An antibody Fv against the PH domain of human intersectin-1

Target, the intersectin-1 PH domain: KFLHSGKLYKAKSNKELYGFLFNDFLLLTQITKPLGSSGTDKVFSPKSNLQYKMYKTPIFLNEVLVKLPTDPSGDEPIFHISHIDRVYTLRAESINERTAWVQKIKAASE

Starting Fv, heavy chain (HC) and light chain (LC): VH: EVQLVESGGGLVQPGGSLRLSCAASGFTFSNAAMNWVRQAPGKGLEWVGQILSKLYFYTTHYAESVKGRFTISRDDSKNSLYLQMNSLKTEDTAVYYCARINKKYPPGLYWGQGTTVTVSS VL: DIVMTQTPLSLSVTPGQPASISCKSSQSDDDDIDYDDLNWVLQKPGQSPQRLIYELDSRDSGVPDRFSGSGSGTDFTLKISRVEAEDVGVYYCMQDDDPWTFGQGTKLEIK

Backbone model:
Amino acid sequence: KFLHSGKLYKAKSNKELYGFLFNDFLLLTQITKPLGSSGTDKVFSPKSNLQYKMYKTPIFLNEVLVKLPTDPSGDEPIFHISHIDRVYTLRAESINERTAWVQKIKAASE
Amino acid sequence: EVQLVESGGGLVQPGGSLRLSCAASGFTFSNAAMNWVRQAPGKGLEWVGQILSKLYFYTTHYAESVKGRFTISRDDSKNSLYLQMNSLKTEDTAVYYCARINKKYPPGLYWGQGTTVTVSS
Amino acid sequence: DIVMTQTPLSLSVTPGQPASISCKSSQSDDDDIDYDDLNWVLQKPGQSPQRLIYELDSRDSGVPDRFSGSGSGTDFTLKISRVEAEDVGVYYCMQDDDPWTFGQGTKLEIK
């Protein structure tokens, strides 16, 4: 069941990702070149001209802990997803989006 | 303390088979992806493959140079990682390391002491 | 797959002098390296590899502060501010995304 999607960024490198949140996993993807290159058939509709490829393996939510930074007083909307094998440090587009991501991931992981 | 100990290396003829083992301790083995890395004599490090945790259905990935010939498996009840090597070639001669990267806090990259495989007639 | 290219492949340094090792990743829309995945590994003579730097510029526990990592884009650098005799060995840059890939190695020697 689809719950939420949107742009996310890797906090250190600023690599642009696109997250797709489902009820049991979070999929982080990368947006690739516009339509017109080879290999575009799996892409979301011609309207968007966008392709997505997986960034890492899916993050299953039954093994997830979502955290805010130790000092959230900064103006960067950063949050952490602690999974069994690694921690993802991500930046949302805004503080409001960070709140939405954190709340929805927490709710889905219950 | 994390500890990885490889065993099972030896001399084998081309076309032969050999099975390597890696005994793990000091961490929750069942939660970790595990890797094999090899180093031919006088050469650099080369990733061989990996096996993911039970959460990811023990999915395996292999370097092209070994795909179809090598099989990685694990037994979480014995904290053990295995590498079954079939159809061995002289270019498979190397020291084989099991390795684990921990990207949670505190991070670490852990290696065993290695086990030597020599493929020669 | 990502190709990691190191230069130089061999380096001979007078004790107390600085050393610098370069690592370049191949550029590809599908294979971009993440700084979180960049590591520097040292293999001293007769030993298993040991990591010095992770996540581009973070030192592993116990690694002296004379070792530093840096970089941006596809260009990464390991610097040793003052080389000591114990620093001899082969240095590899390594990215730990799937599949793991290593540079060719840089052999550091004391002259």
């Amino acid at each position: 069941k689809f719950l939420h999607s949107g742009k996310l960024y890797k906090a250190k490198s600023n690599k642009e990702l696109y997250g797709f949140l489902f009820n049991d996993f979070l999929l982080l993807t990368q947006i690739t070149k516009p339509l017109g290159s080879s290999g575009t058939d799996k892409v979301f509709s011609p309207k968007s001209n966008l392709q997505y490829k997986m960034y890492k393996t899916p993050i299953f939510l039954n093994e997830v802990l979502v955290k805010l930074p130790t000092d959230p007083s900064g103006d960067e909307p950063i949050f952490h997803i602690s999974h069994i094998d690694r921690v993802y440090t991500l930046r949302a587009e805004s503080i409001n989006e960070r709140t939405a991501w954190v709340q929805k991931i927490k709710a889905a992981s219950e | 303390e994390v500890q990885l100990v490889e065993s099972g290396g030896g001399l084998v003829q081309p076309g032969g088979s050999l099975r390597l083992s890696c005994a793990a301790s000091g961490f929750t083995f069942s939660n970790a992806a595990m890797n094999w890395v090899r180093q031919a004599p006088g050469k650099g490090l080369e990733w061989v493959g990996q096996i993911l945790s039970k959460l990811y259905f023990y999915t395996t990935h292999y370097a092209e140079s070994v795909k179809g010939r090598f099989t990685i498996s694990r037994d979480d009840s014995k904290n053990s990682l295995y590498l079954q090597m079939n159809s061995l070639k002289t270019e498979d001669t190397a020291v084989y390391y099991c390795a684990r990267i921990n990207k949670k806090y505190p991070p670490g990259l852990y290696w065993g002491q290695g086990t030597t495989v020599t493929v020669s007639s | 797959d990502i190709v990691m290219t190191q230069t130089p492949l061999s380096l001979s340094v007078t004790p107390g002098q600085p050393a610098s090792i370069s690592c370049k990743s191949s550029q590809s829309d599908d294979d971009d390296i993440d700084y979180d995945d960049l590591n520097w590994v040292l293999q001293k003579p007769g030993q298993s590899p040991q990591r010095l730097i992770y996540e581009l510029d973070s030192r592993d526990s116990g690694v002296p502060d004379r070792f530093s990592g840096s970089g941006s884009g596809t260009d990464f650098t390991l610097k040793i501010s003052r080389v000591e005799a114990e620093d001899v060995g082969v240095y590899y840059c390594m990215q730990d995304d799937d599949p793991w890939t290593f540079g060719q190695g840089t052999k550091l020697e004391i002259k």

The site had two parts. The HC met target Thr57, Pro58, Phe60, Glu63 and the turn from Ser82 to Arg86, while the acidic LC loops faced a basic patch of Lys10, Lys12, Lys15, Lys56 and Arg86. Antibody residues carry an HC or LC prefix and are numbered sequentially along each chain; unprefixed residues are the target's. Every structure and outcome here was computed, and nothing was measured. Each variant was made from the baseline, the best design up to that point.

1. The first variant combined HC L52R, K103Y and K104L with LC Y35I. HC Leu52 had grazed Thr57, HC Lys103 lay against Arg86, HC Lys104 hydrogen-bonded to Ser82 and the His83 backbone, and LC Tyr35 rested on Lys12 and Ser13. One would expect this variant to bind about as tightly as the baseline. In a shifted pose, HC Arg52 paired with Asp85, HC Tyr103 covered Asp85 to Val87, HC Leu104 reached Leu65, and LC Ile35 kept only Ser13. Gains and losses may have cancelled.

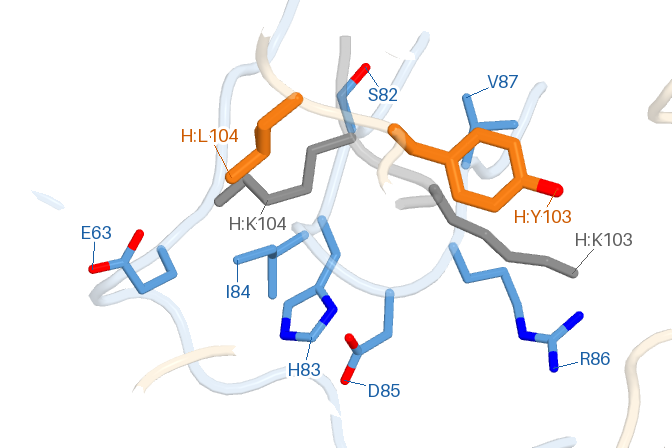
HC K104L and K103Y near Glu63 and Ser82 to Val87, with the old binder laid onto the new pose, old side chains gray, new ones orange and target residues blue. Each close-up shows one of several predicted models, with close polar atoms joined by dashes; the text follows the consensus of the predictions, so the two can differ.

2. HC K104L was paired with LC Y35D, replacing the lysine on the turn and the tyrosine on Lys12 and Ser13. Predicted affinity came out behind the baseline. HC Leu104 packed along the turn without the lysine's hydrogen bonds, while LC Asp35 formed a salt bridge with Lys10. That bridge perhaps failed to repay the lost bonds and aromatic surface.

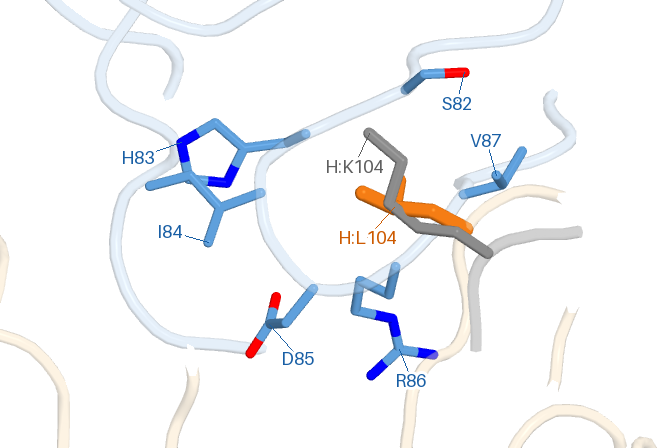
HC K104L beside target Ser82 to Val87.

3. HC K104S, on its own, shortened the side chain that lay along His83 to Arg86. The Fv ended up binding about as well as before in the prediction. Serine kept the hydrogen bonds to Ser82 and the His83 backbone, suggesting that neither the lysine's charge nor its length was essential.

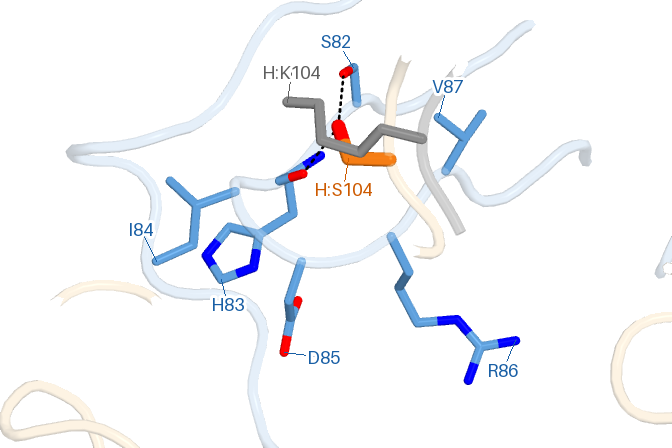
HC K104S with target Ser82 to Val87.

4. HC L52K, K104L and Y105L came with LC Y35D. HC Lys104 and LC Tyr35 had packed against the target, whereas HC Leu52 only brushed it and HC Tyr105 had no steady partner. One would expect weaker binding than the baseline's. HC Lys52 and HC Leu105 found no lasting contact, HC Leu104 lacked the lysine's hydrogen bonds, and LC Asp37 lost its bridge to Arg86. Those polar losses offered a plausible cause, though no single substitution could be blamed.

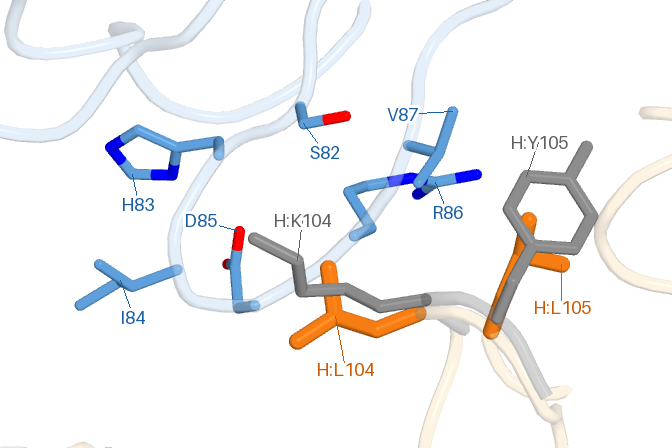
HC K104L and Y105L near target Ser82 to Val87.

5. HC K103Q removed a positive charge lying against Arg86. Computed affinity came out even with the baseline. The glutamine stayed on Arg86 and made a main-chain hydrogen bond with Asp85, while HC Lys104 traded its bonds to Ser82 and His83 for one to Ile84. Any relief of repulsion was apparently small or offset.

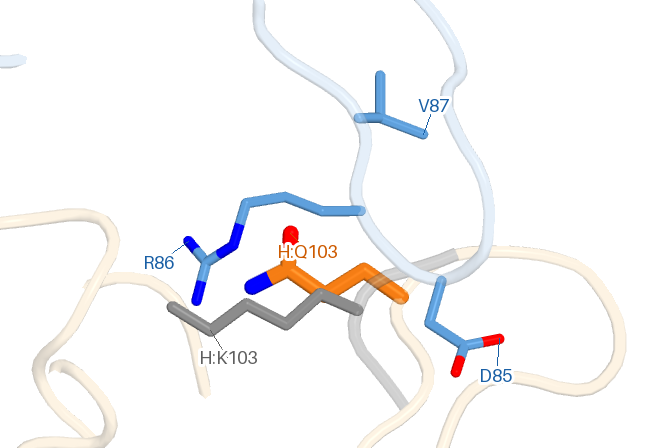
HC K103Q beside target Asp85, Arg86 and Val87.

6. HC Y56L and K104E were made together. HC Tyr56 had packed against Thr57, Pro58, Phe60 and His83, hydrogen-bonding to His83 and the Pro58 backbone, and HC Lys104 had held the turn. The Fv ended up with far worse predicted binding and could not be placed reliably. Leucine lacks the tyrosine's ring and hydroxyl, and glutamate would put a negative charge near Asp85; either could have been responsible.

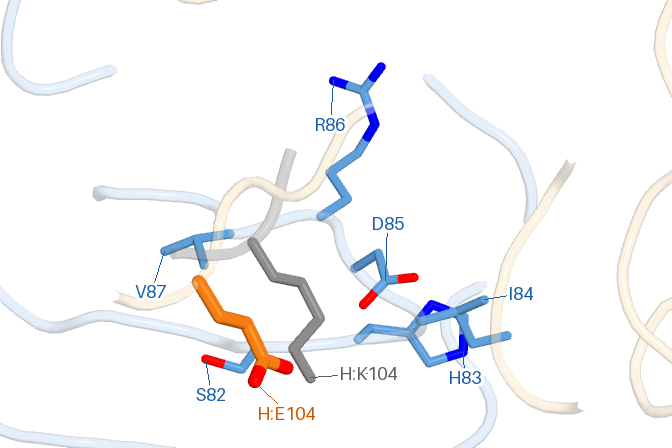
HC K104E with target Ser82 to Val87.

7. LC D36Y replaced the aspartate that bridged to Lys10. One would expect this variant to bind far more weakly than the baseline. No trustworthy pose emerged, so new contacts could not be read. The likeliest interpretation was that a bulky neutral ring could not stand in for a small carboxylate against the basic patch.

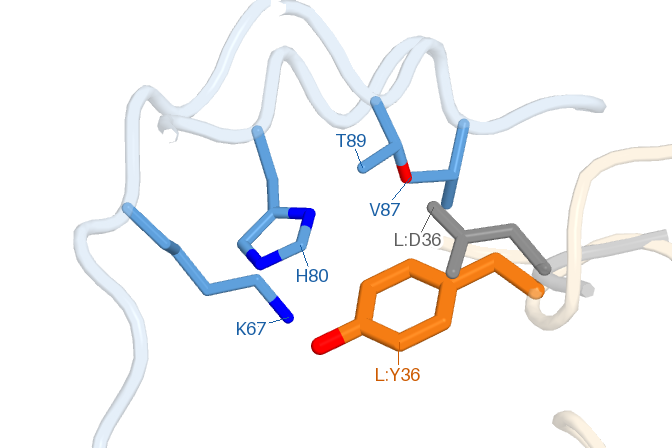
LC D36Y, old binder laid onto the new pose, with target Lys67, His80, Val87 and Thr89.

8. LC I33E added an acid to CDR-L1 at a position without steady target contact. Modelled affinity came out far behind the baseline, and the docking became uncertain. The contacts did not explain this. Possibly the isoleucine helped shape a loop already crowded with aspartates.

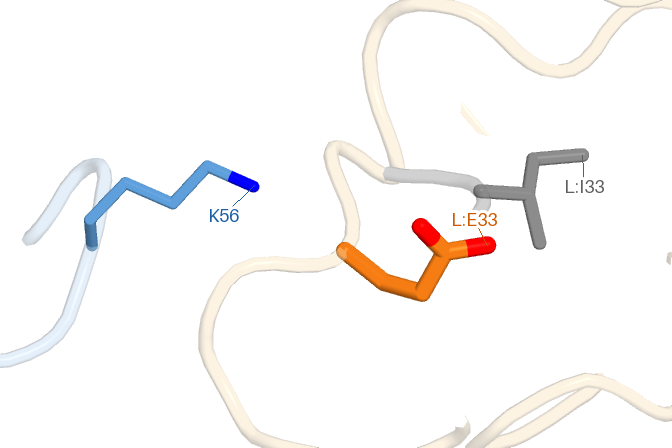
LC I33E near target Lys56, with the old binder superposed on the new pose.

9. This variant carried HC N31L, L52N, F57H and K103R. The first three positions had lightly touched Ile84, Thr57 and Phe60, respectively, and the fourth lay against Arg86. The Fv ended up binding slightly worse by the prediction. HC Leu31 remained marginal, HC Asn52 and HC His57 had no steady contacts, and HC Arg103 kept a like charge beside Arg86. Small losses at the rim may have added up.

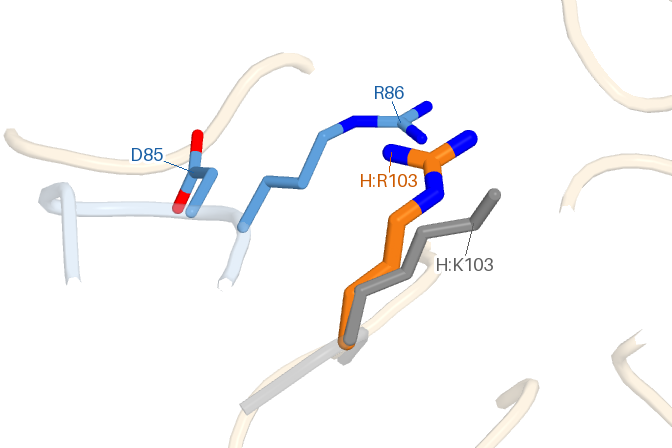
HC K103R beside target Asp85 and Arg86.

10. LC D34Q put a longer, neutral amide where aspartate had packed against Lys15 and hydrogen-bonded to Tyr55. One would expect much weaker binding than the baseline's. The model gave no dependable placement. Since glutamine can still hydrogen-bond, the aspartate's charge or compact shape was probably what counted.

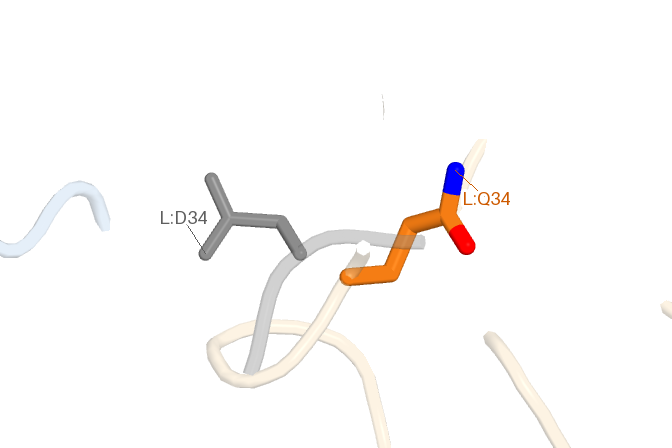
LC D34Q, with the old binder laid onto the new pose.

11. LC D32S changed an aspartate that only skimmed Lys15. Predicted affinity came out level with the baseline. LC Ser32 hydrogen-bonded to Lys15 through its own backbone, and HC Tyr56 gained a bond to Thr57. This particular carboxylate seemed dispensable.

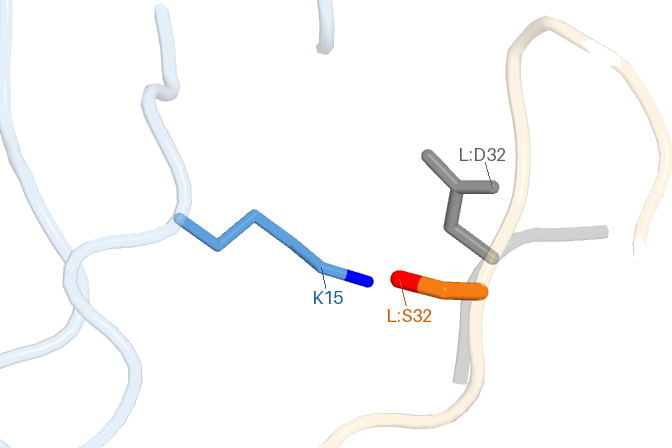
LC D32S beside target Lys15.

12. HC L55Y accompanied LC D32E; the leucine had rested on Phe60 and Glu63, the aspartate at the edge of Lys15. The Fv ended up with about the same modelled binding. HC Tyr55 exchanged Phe60 for Ile84, and LC Glu32 made the same backbone bond to Lys15 as serine had. It looked like an even trade of hydrophobic contacts, alongside a bond indifferent to the side chain.

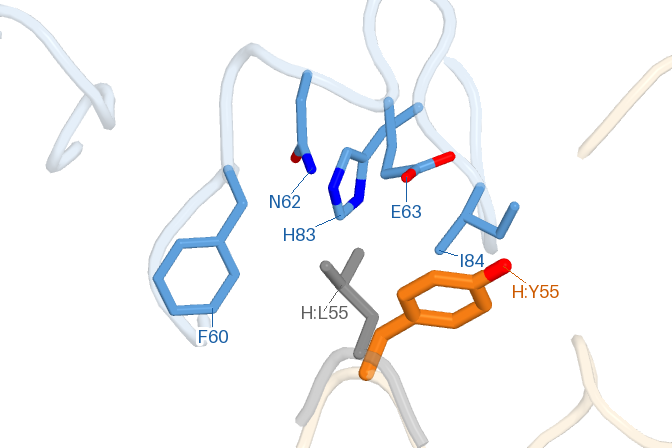
HC L55Y among target Phe60, Asn62, Glu63, His83 and Ile84.

13. LC D34G removed the side chain that met Lys15 and Tyr55. One would expect this variant to bind more weakly than the baseline. The glycine merely brushed Lys10, the pose shifted, and HC Lys104 lost its bonds to Ser82 and His83. Together with the glutamine result, this suggested that LC Asp34 helped position the Fv on the basic patch.

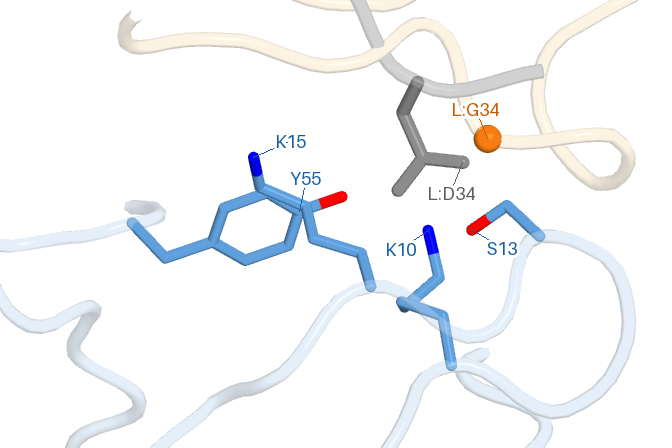
LC D34G with target Lys10, Ser13, Lys15 and Tyr55.

14. HC Y105R replaced a CDR-H3 tyrosine that had no steady target contact. Its predicted affinity came out ahead, and it replaced the starting Fv as the baseline. The arginine had no steady partner either. HC Lys103 gained a main-chain hydrogen bond with Val87, but that bond had also appeared in variants that did not improve, so the contacts left the gain unexplained.

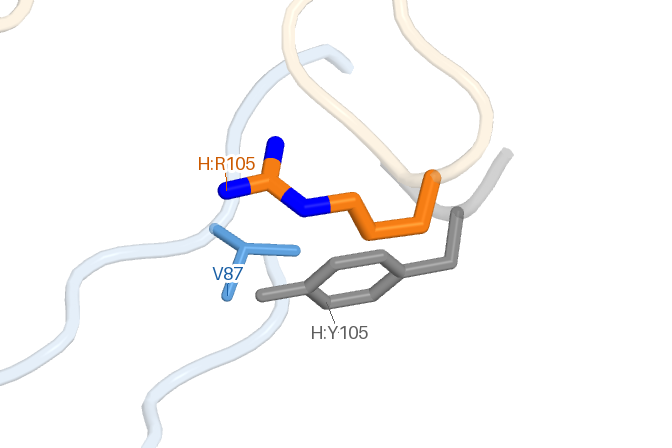
HC Y105R near target Val87.

15. With HC Arg105 retained, HC K104G was combined with LC D29E, D31E and Y35D. In this baseline HC Lys104 lay along His83 to Val87, LC Asp29 grazed Gly36, LC Asp31 bridged to Lys53, and LC Tyr35 rested on Ser13. Computed binding ended up about as before. HC Gly104 kept only a main-chain bond with Asp85, and neither glutamate held the target. New salt bridges, LC Asp35 to Lys10 and LC Asp34 to Lys15, may have compensated.

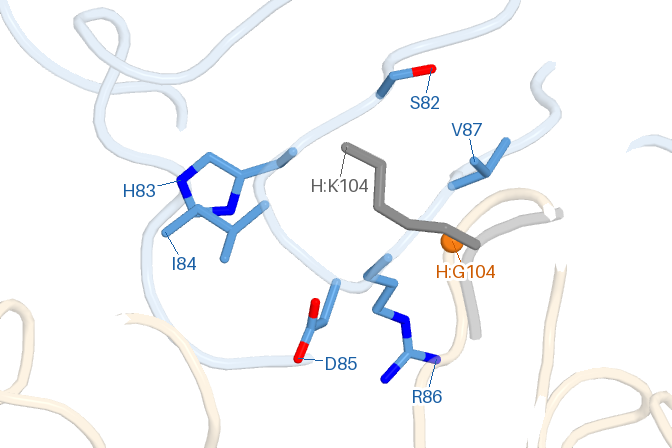
HC K104G beside target Ser82 to Val87.

16. HC N102T and K103Y changed adjacent residues. The asparagine had just reached Asp85, and the lysine lay on Arg86 with main-chain bonds to Asp85 and Val87. One would expect the pair to bind more weakly than the baseline. HC Thr102 remained peripheral, and HC Tyr103 packed against Arg86 without either main-chain bond. That loss may have gone uncompensated here.

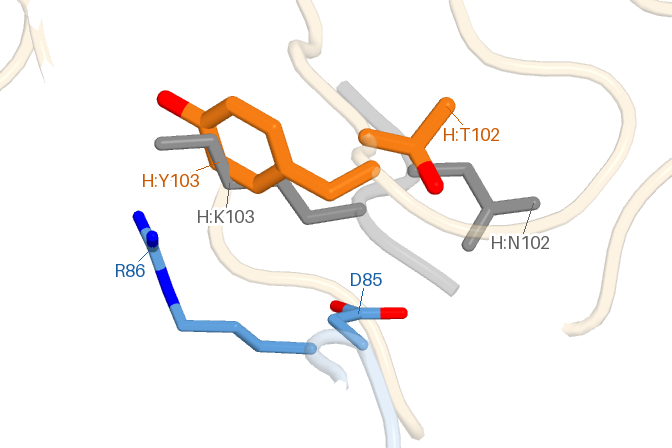
HC K103Y and N102T with target Asp85 and Arg86.

17. HC K103Y and K104L were joined by LC D31E and I33F. The two lysines had lined the turn, LC Asp31 paired with Lys53, and LC Ile33 brushed Lys15. Modelled affinity came out even with the baseline. HC Tyr103 hydrogen-bonded to Arg86 and HC Leu104 covered Ile84 to Arg86, perhaps balancing the lost Lys53 bridge. LC Phe33 stayed marginal, its tolerance hinting that this position preferred a hydrophobic residue to an acid.

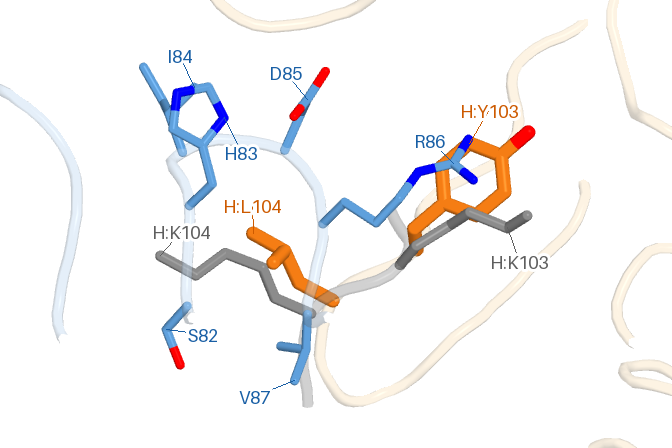
HC K104L and K103Y along target Ser82 to Val87.

18. HC A33T was paired with HC K103Y. The alanine's backbone had hydrogen-bonded to Asp85, and the lysine sat beside Arg86. The Fv ended up binding better in the prediction, and both substitutions entered the baseline. HC Tyr103 packed against Arg86 and hydrogen-bonded to it, while HC Thr33 only grazed Asp85. Replacing a like charge with a ring plausibly helped, but earlier combinations containing this tyrosine had not improved, and neither substitution was tested alone.

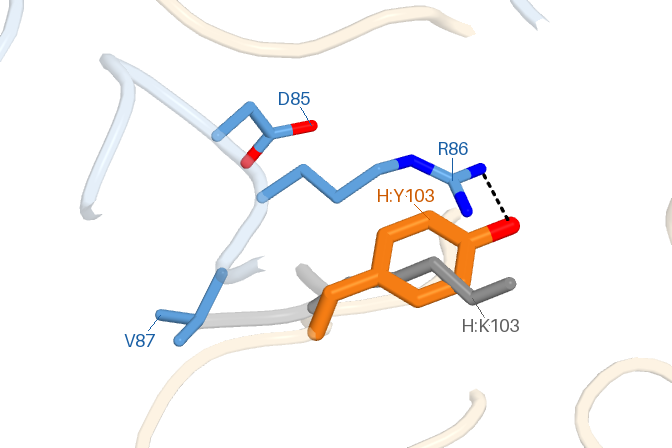
HC K103Y beside target Asp85, Arg86 and Val87.

19. HC I101E, N102T and K104L came with LC P99R. HC Ile101 had skimmed Asp85, HC Lys104 bonded to the His83 and Ile84 backbones, and HC Asn102 and LC Pro99 lacked steady contacts. One would expect slightly tighter binding than the baseline's, and all four were kept. The pose shifted: HC Thr102 bonded to the Ile84 backbone, HC Leu104 packed against Ser82 to Ile84, and HC Thr33 bonded to Asp85, while HC Tyr103 lost its bond to Arg86. HC Glu101 hardly reached the target, and LC Arg99 had no steady partner there. The small gain may have reflected a collective reseating on the turn.

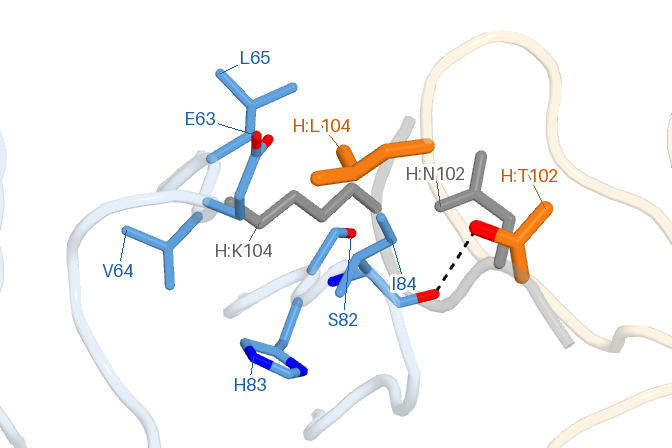
HC K104L and N102T, old binder laid onto the new pose, with target Glu63 to Leu65 and Ser82 to Ile84.

Variant 19 was the best design overall, carrying HC A33T, I101E, N102T, K103Y, K104L and Y105R with LC P99R. It was predicted to bind far better than the starting Fv, although its interface was modelled with only moderate confidence.

Final Fv: VH: EVQLVESGGGLVQPGGSLRLSCAASGFTFSNATMNWVRQAPGKGLEWVGQILSKLYFYTTHYAESVKGRFTISRDDSKNSLYLQMNSLKTEDTAVYYCARETYLRPPGLYWGQGTTVTVSS VL: DIVMTQTPLSLSVTPGQPASISCKSSQSDDDDIDYDDLNWVLQKPGQSPQRLIYELDSRDSGVPDRFSGSGSGTDFTLKISRVEAEDVGVYYCMQDDDRWTFGQGTKLEIK

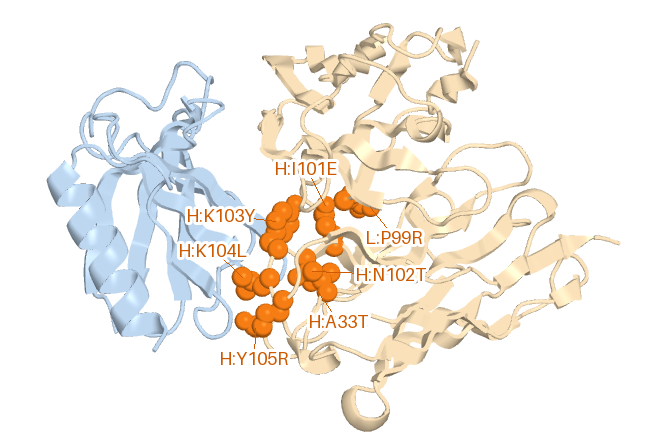
The whole final complex, with the target pale blue, the binder pale orange and side chains that differ from the start as orange spheres.

Against this target, the predictions favored an acidic LC over the basic patch. In the final model LC Asp34, Asp36 and Asp37 converged on target Lys10, LC Glu55 and Asp57 paired with target Lys12, and LC Asp37 and Asp96 held target Arg86. The aspartates at LC 34 and 36 had the strongest support, since every replacement lowered predicted binding, whereas LC 32 accepted serine.

On the HC side, they favored a tyrosine at 56 against target Pro58 and Phe60, small hydroxyl side chains at 33 and 102 to hydrogen-bond with the turn, and a tyrosine at 103 over Arg86, though these were only tested in combinations. Arginine at HC 105 was the one substitution that helped alone, and it eventually paired with Glu63. HC 104 was more permissive, accepting serine or, in some backgrounds, leucine or glycine.

The predictions argued against neutralizing LC Asp34 or LC Asp36, and against losing HC Tyr56 while placing an acid at HC 104. They also disfavored an acid in place of the hydrophobic residue at LC 33, so even opposite a basic surface, negative charge appeared useful only at particular positions.